Designing a nanobody against ribosomal protein bL21

A tyrosine flanked by a glutamine and a leucine marks a strand of the target site on large ribosomal subunit protein bL21, from a Patescibacteria bacterium. Every structure and effect on binding described here comes from computation, not experiment.

Target: MKAVIKTGGKQYLVGENDVLVVDKLPEAEAAKVTFNEVLLTADDEGKTVTLGTPTVAEAKVEAEVVQQFKDDKLRVFKMRRRKRYRKSMGHRQDLTKIKIVSITA

Starting nanobody: QVQLQESGGGLVQAGGSLTLSCAVSGLTSSIFLMGWFRQAPGKEREFVAAIWWDSGRPYYTDSVKGRFTISRDNAKNTVFLQMNSLKPEDTAVYYCAALEEHYDYRYGNREVDTYWGQGTQVTVSS

The predicted pose of the binder on its target:
């Protein structure tokens, strides 16, 4: 079973046991997360495809939080005023690594 | 900027045939799925047919199996819907959809963008 989920303003193609990194989720490490914004489901044999308008009704994707972390330090090279760009050089985006546990259509 | 252009709709008598086409332009990555949906007046948009871009494997809703055929031309990023034995119940606006996959090399994510066409009217008279 494959699905397209929407989270953090982005859409991801996922299958069971896939590991991916999304924008920060509020749940703690080892907690379970349910995604109800499912835009597509398809079986692994490719016999059925369901596309949502906008979502597939009653579809859900269960995941587990593997890690809460920050990405690599963002470097900003600006040729204008140093003080304005110096503040933004230290930004690191909060991210969540998840593992897909199940996809229910 | 990604654009989907449907064509081939029109008025046809029951038992007749039409071929819809949908050309995609402006992609920055790869299509993995294209399909057709339809919406009759006062009804929800419903799935009609889809095709996996790599394999060419088609899928159909039950009401069109044996009558409709989806196909694609990979070189032209174009999907087709051959509609035979048309019924008044097939009357709807037909929308093309394309799912583009982007690989995020930093984390290995398979990100997806979904694009919709503006629709083409198909009218089947009795």
């Amino acid at each position: 079973m494959k699905a397209v989920i929407k989270t953090g303003g982005k859409q991801y193609l996922v299958g069971e046991n896939d590991v991916l990194v999304v924008d920060k989720l509020p749940e703690a490490e080892a907690a379970k997360v349910t995604f109800n914004e499912v835009l597509l489901t398809a079986d692994d044999e490719g016999k059925t495809v369901t596309l949502g308008t906008p979502t597939v009704a009653e579809a859900k994707v269960e995941a587990e939080v593997v890690q809460q972390f920050k990405d690599d330090k963002l470097r900003v090279f600006k040729m204008r005023r140093r003080k304005r760009y110096r503040k933004s050089m230290g930004h690191r985006q909060d991210l969540t690594k998840i593992k897909i546990v199940s996809i229910t259509a | 900027q990604v654009q989907l252009q449907e064509s081939g709709g029109g008025l046809v008598q029951a038992g007749g045939s039409l071929t819809l086409s949908c050309a995609v332009s402006g992609l920055t990555s790869s299509i993995f799925l294209m399909g057709w949906f339809r919406q009759a007046p006062g009804k929800e948009r419903e799935f009609v047919a889809a095709i996996w871009w790599d394999s060419g494997r088609p899928y159909y809703t039950d009401s069109v199996k044996g009558r409709f055929t989806i196909s694609r031309d990979n070189a032209k990023n174009t999907v087709f819907l051959q509609m035979n034995s048309l019924k008044p119940e097939d009357t709807a606006v037909y929308y093309c959809a394309a799912l583009e996959e982007h690989y995020d090399y930093r984390y290995g994510n398979r990100e997806v963008d979904t694009y919709w066409g503006q629709g083409t009217q198909v009218t089947v008279s009795s």

Numbering runs sequentially along each chain. At the start, the binder's CDR3 loop pairs with the backbone on either side of target Tyr12, while CDR2 meets the target's Glu45 to Val49 stretch. Each variant is made from the incumbent, the best design so far, and compared with it.

Q: What is the call on Y59N: keep, cut, or indifferent?

A: Keep; predicted binding improves, and this becomes the incumbent. In CDR2, Tyr59 rests against target Lys47, Thr48 and Val49. Asparagine retains Val49 and hydrogen-bonds to the Lys47 backbone, suggesting that a compact polar group suits this loop. Elsewhere, binder Tyr107 leaves target Phe69.

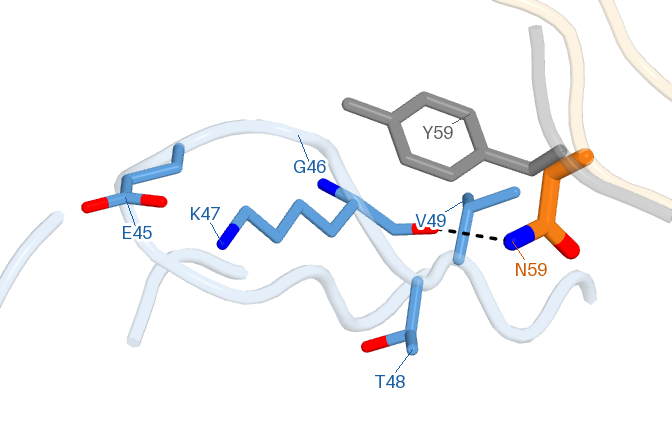
Y59N, with the old side chain gray, the new one orange, and target Glu45 through Val49 blue. Each close-up shows one of several predicted models, with close polar atoms joined by dashes; the text counts only contacts that most of the models share.

Q: For binding to the target, is the N109Y variant an upgrade or a downgrade?

A: A large predicted downgrade. Asn109 in CDR3 lies against target Tyr12 and Leu20 and hydrogen-bonds to the Val21 backbone. The tyrosine cannot be placed reliably, so crowding by its ring is only a guess.

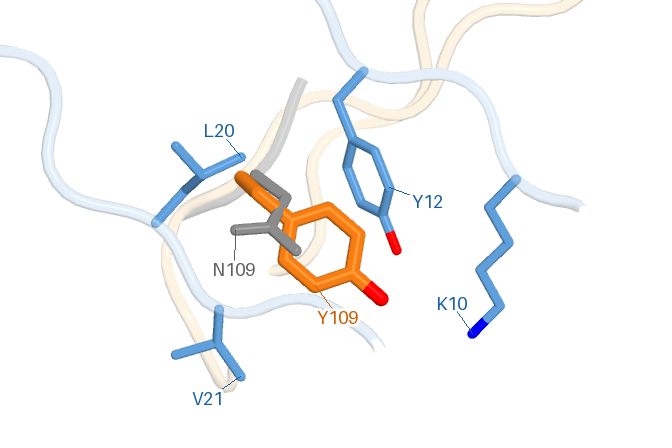
N109Y beside target Tyr12, Leu20 and Val21.

Q: True or false: compared with the incumbent, R57H changes binding very little.

A: True, as modelled. Both CDR2 side chains touch target Lys47. Histidine adds a hydrogen bond to its backbone, and binder Asn59 gains one to target Val49, yet these bring no clear benefit. Arg57 stays.

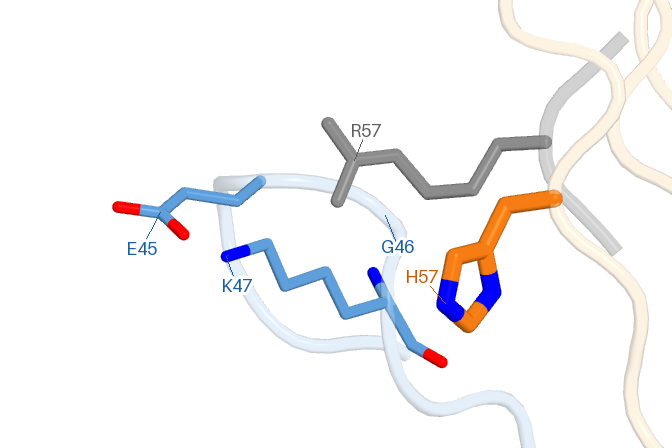
R57H beside target Glu45, Gly46 and Lys47.

Q: Keep, cut, or indifferent: what is the call on N109T?

A: Cut; predicted binding worsens. Threonine preserves the packing against target Tyr12 and Leu20 but loses the hydrogen bond to Val21. Asparagine's amide probably reaches a backbone group that the shorter threonine cannot.

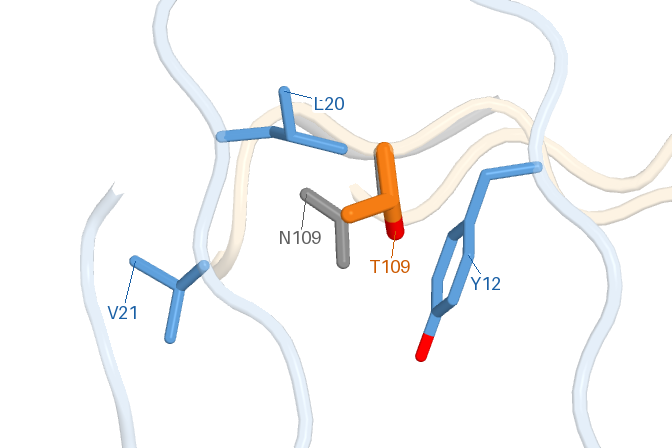
N109T with target Tyr12, Leu20 and Val21.

Q: Is the L33G variant an upgrade or a downgrade for binding?

A: A steep downgrade in the prediction. Leu33 in CDR1 meets target Leu51, whereas glycine makes no lasting contact. Binder Trp52 also loses target Ala42, and new contacts from binder Phe32 and Arg57 do not compensate. Removing the side chain likely leaves a hydrophobic gap.

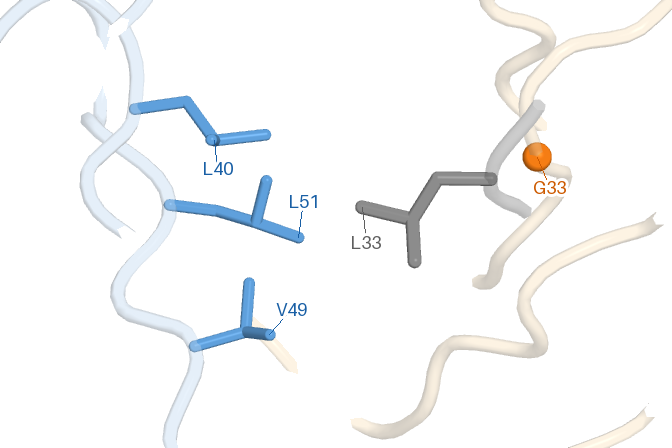
L33G near target Leu40, Val49 and Leu51.

Q: True or false: T114Y makes little difference to binding.

A: False; computed binding improves, and the edit joins the incumbent. Thr114 in CDR3 hydrogen-bonds to target Gln11. Tyrosine trades that bond for packing against target Val4 and Leu39, and covering these nonpolar side chains appears to be worth more.

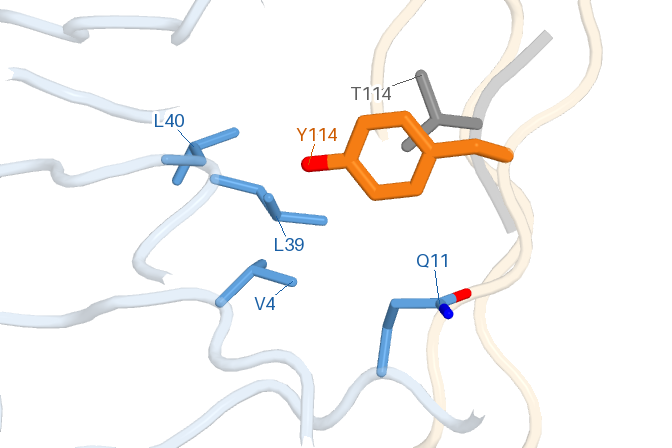
T114Y among target Val4, Gln11 and Leu39.

Q: Make a call on E111G: keep, cut, or indifferent?

A: Indifferent; predicted binding is flat. Glu111 in CDR3 leans on target Tyr12, while glycine only grazes Gln11 and Tyr12. The glutamate stays, though it seems to contribute little.

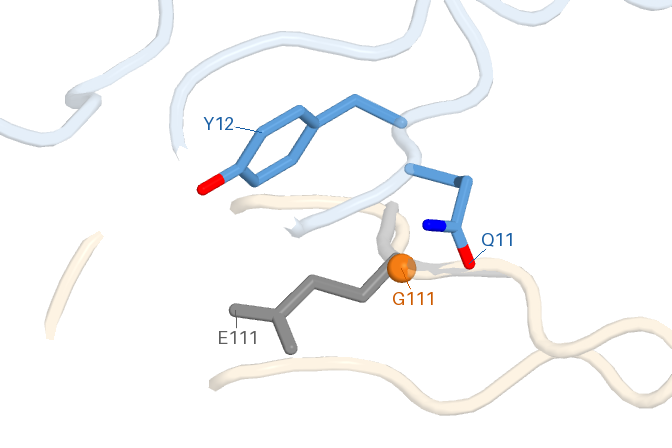
E111G beside target Gln11 and Tyr12.

Q: Is the variant combining N109S, R110Y and D113N an upgrade or a downgrade?

A: A predicted downgrade. In CDR3, Ser109 loses the hydrogen bond to target Val21, although binder Tyr107 gains one there. Tyr110 keeps arginine's backbone pairing with target Leu13 but not its packing. Position 113 only brushes target Gln11 either way. The lost bond echoes N109T, but no edit is isolated.

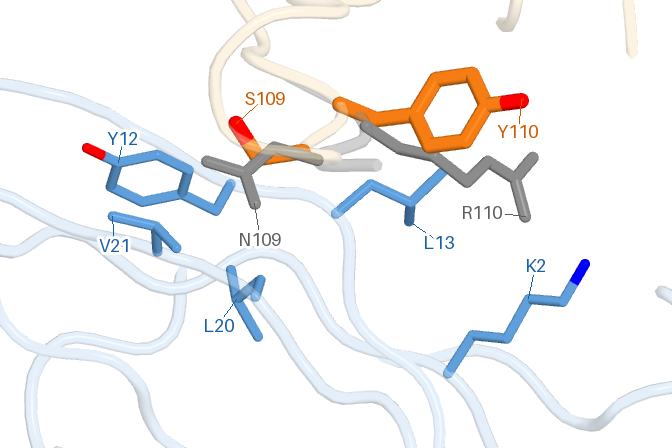
N109S and R110Y with target Tyr12, Leu13, Leu20 and Val21.

Q: True or false: compared with the incumbent, L33V changes binding very little.

A: False; modelled binding deteriorates. Valine still touches target Leu51, and binder Leu99 and Tyr114 even gain contacts, so the contacts do not explain the loss. The shorter side chain may fill the space less snugly.

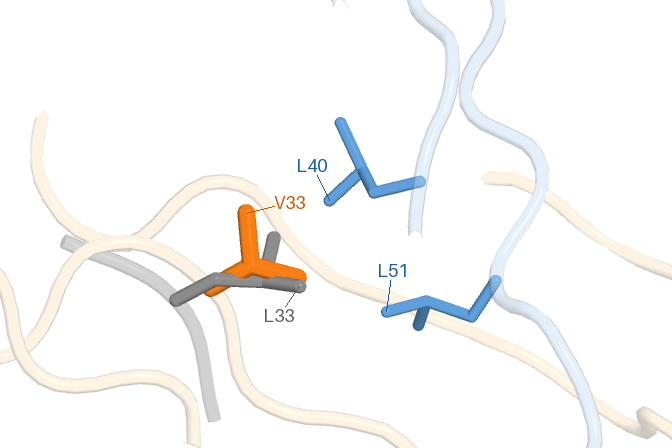
L33V near target Leu40 and Leu51.

Q: What is the call on L33F, R110Y and Y114F together: keep, cut, or indifferent?

A: Cut; binding is expected to worsen. Binder position 33 shifts from target Leu51 to Leu40, and position 114 from target Leu39 to Leu40 while retaining Val4. Binder Tyr110 and Asn59 lose their packing against target Leu13 and Val49, respectively. Any of these could matter.

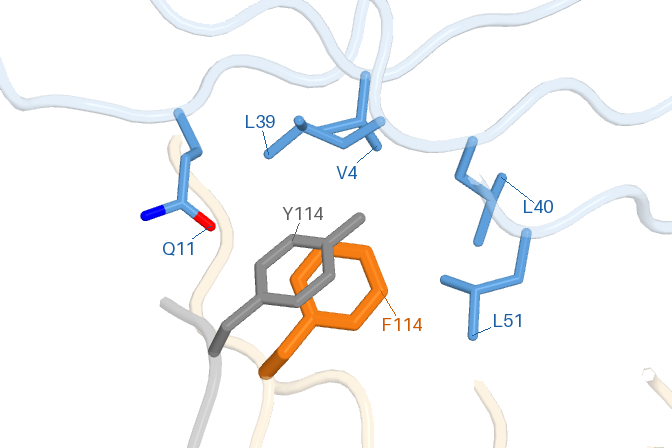
Y114F among target Val4, Leu39 and Leu40.

Q: For binding, is the variant with L33Y, N59V and N109T an upgrade or a downgrade?

A: A severe computed downgrade. Binder Tyr33 leaves target Leu51 for Leu40 and Val49, binder Val59 scarcely reaches target Val49, and Thr109 lacks the hydrogen bond to target Val21. N109T is unfavorable alone, but each edit's share here is unknown.

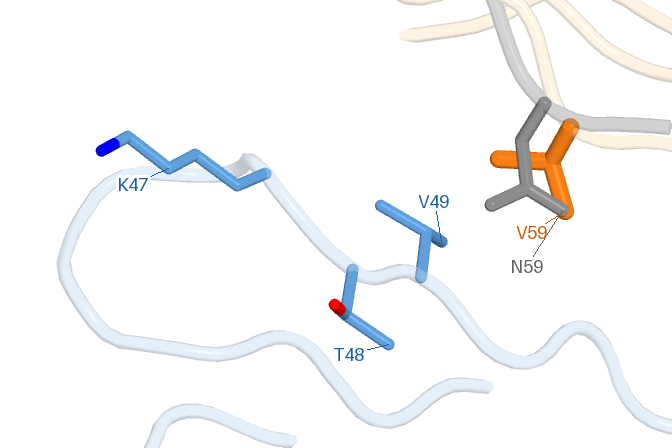
N59V beside target Lys47, Thr48 and Val49.

Q: True or false: R110L leaves binding nearly unchanged.

A: True, by prediction, so Arg110 stays. Leucine removes a positive charge near target Lys2 while preserving both the backbone hydrogen bond and the packing with target Leu13. The repulsion apparently costs little.

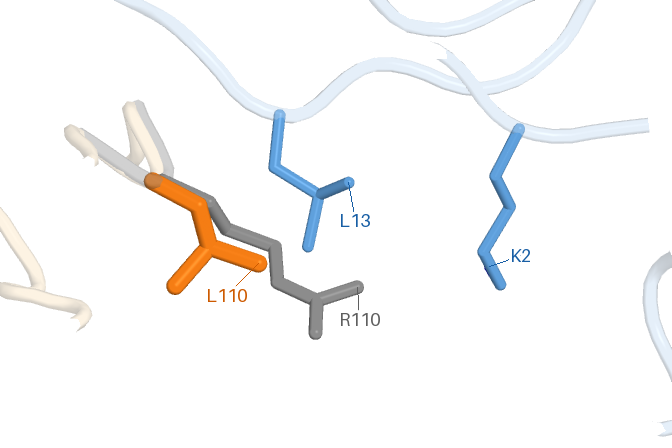
R110L near target Lys2 and Leu13.

Q: Keep, cut, or indifferent: how does R110D fare?

A: Indifferent; computed binding is flat, and the incumbent stands. Aspartate could in principle attract target Lys2, but no salt bridge appears. Both contacts with target Leu13 persist, and they seem to matter more than charge.

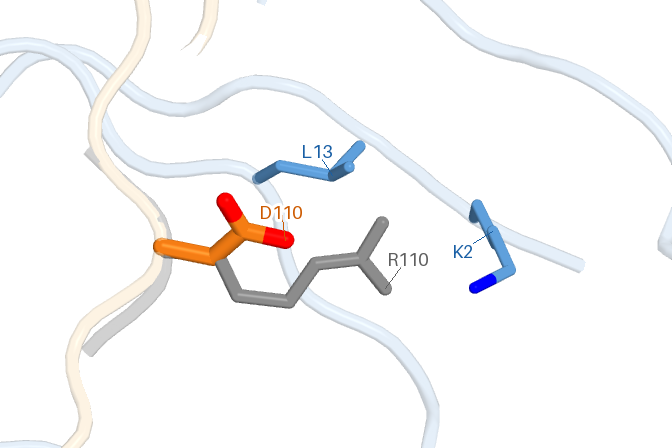
R110D near target Lys2 and Leu13.

Q: Is the Y107M variant an upgrade or a downgrade?

A: Neither; a sideways move in predicted binding, so Tyr107 stays in CDR3. Methionine gives up a hydrogen bond to target Asp71 but still covers Val21 and Leu95, suggesting that nonpolar contact is this position's main job.

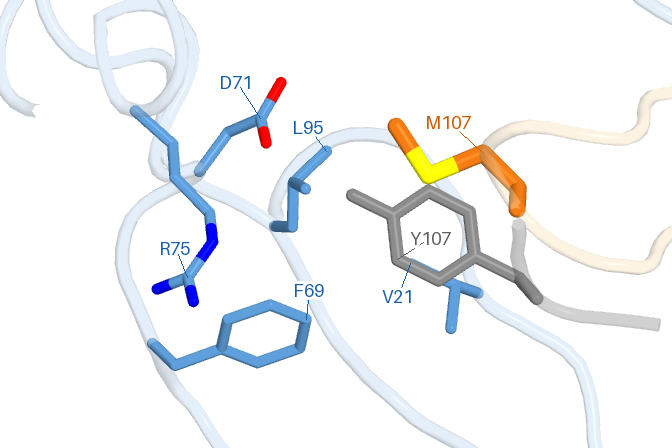
Y107M with target Val21, Asp71 and Leu95.

Q: True or false: compared with the incumbent, Y114I changes binding very little.

A: False; predicted binding weakens. Isoleucine holds target Leu39 but misses Val4, and binder Asn59 loses its packing against target Val49. Like the original threonine, isoleucine is probably too short to span the patch.

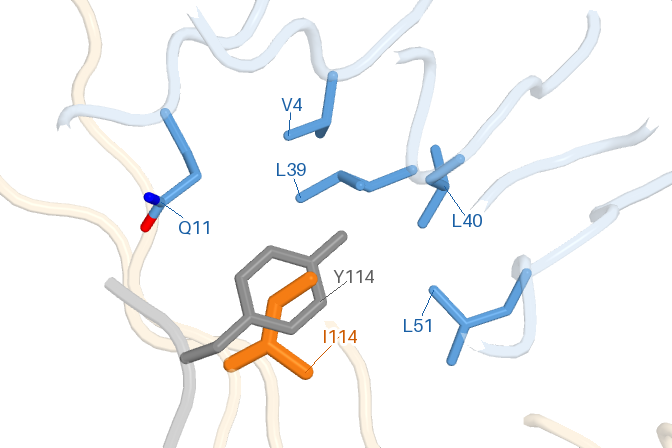
Y114I among target Val4, Gln11 and Leu39.

Q: Make a call on D54S, R57N and R106Y together: keep, cut, or indifferent?

A: Keep; modelled binding improves, and all three enter the incumbent. In CDR3, Arg106 has no stable partner, whereas Tyr106 hydrogen-bonds to target Asp71 and lies against Lys73. In CDR2, Asn57 retains target Lys47, drops Gly46 and bonds to the Glu45 backbone, while position 54 makes no lasting contact either way. Binder Trp52 trades a bond to target Gly46 for packing against Glu45. The new contacts plausibly help, but the credit cannot be divided.

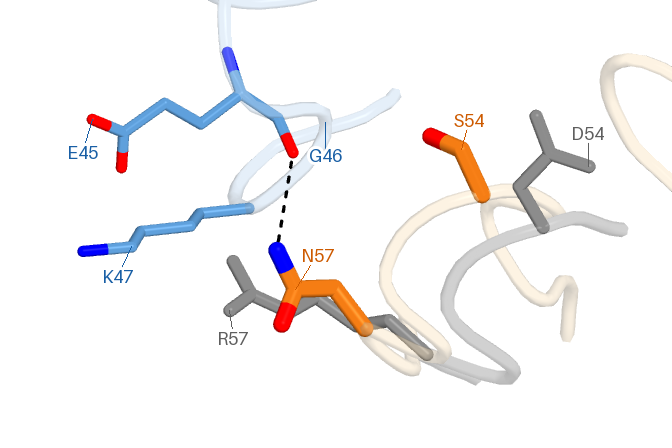
R57N and D54S with target Glu45, Gly46 and Lys47.

Q: For binding to the target, is the N59H variant an upgrade or a downgrade?

A: Neither; predicted binding holds level, and Asn59 stays. In this incumbent, asparagine hydrogen-bonds to the backbone of target Gly46 and Val49. Histidine keeps the Gly46 bond and adds packing against Lys47, but binder Trp52 and Asn57 lose contacts with that loop. Gains and losses may cancel.

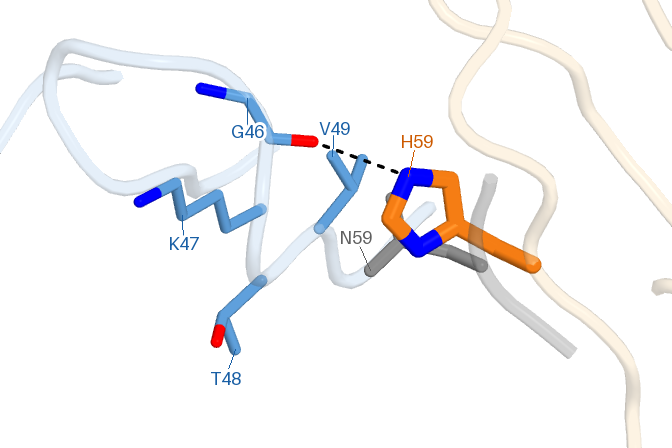
N59H beside target Gly46 through Val49.

The best design carries D54S, R57N, Y59N, R106Y and T114Y, and is predicted to bind far better than the start, with a confidently modelled interface.

Final sequence: QVQLQESGGGLVQAGGSLTLSCAVSGLTSSIFLMGWFRQAPGKEREFVAAIWWSSGNPNYTDSVKGRFTISRDNAKNTVFLQMNSLKPEDTAVYYCAALEEHYDYYYGNREVDYYWGQGTQVTVSS

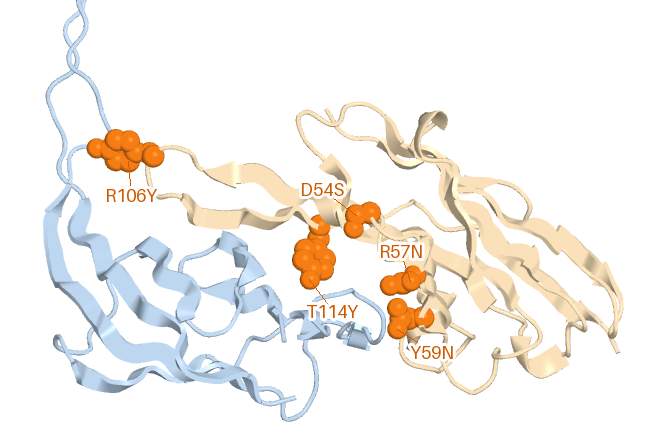
The final complex, with the target pale blue, the binder pale orange, and side chains that differ from the start as orange spheres.

The predictions favor a binder that covers the target's nonpolar strand residues and hydrogen-bonds to its backbone. They prefer leucine at binder position 33 against target Leu51, tyrosine at 114 spanning target Val4 and Leu39, and asparagine at 109 reaching the backbone of target Val21. At 59, asparagine or histidine suits the target's Gly46 to Val49 stretch. Binder Ser54, Asn57 and Tyr106 are favored as a set.

There is latitude at binder position 111, at 107 if nonpolar contact remains, and at 110, where charge seems unimportant while contact with target Leu13 survives. The predictions argue against shrinking Leu33, replacing Asn109, or putting a short branched side chain at 114. Aromatics at 33 or 110 also warrant caution, though they appear only alongside other edits.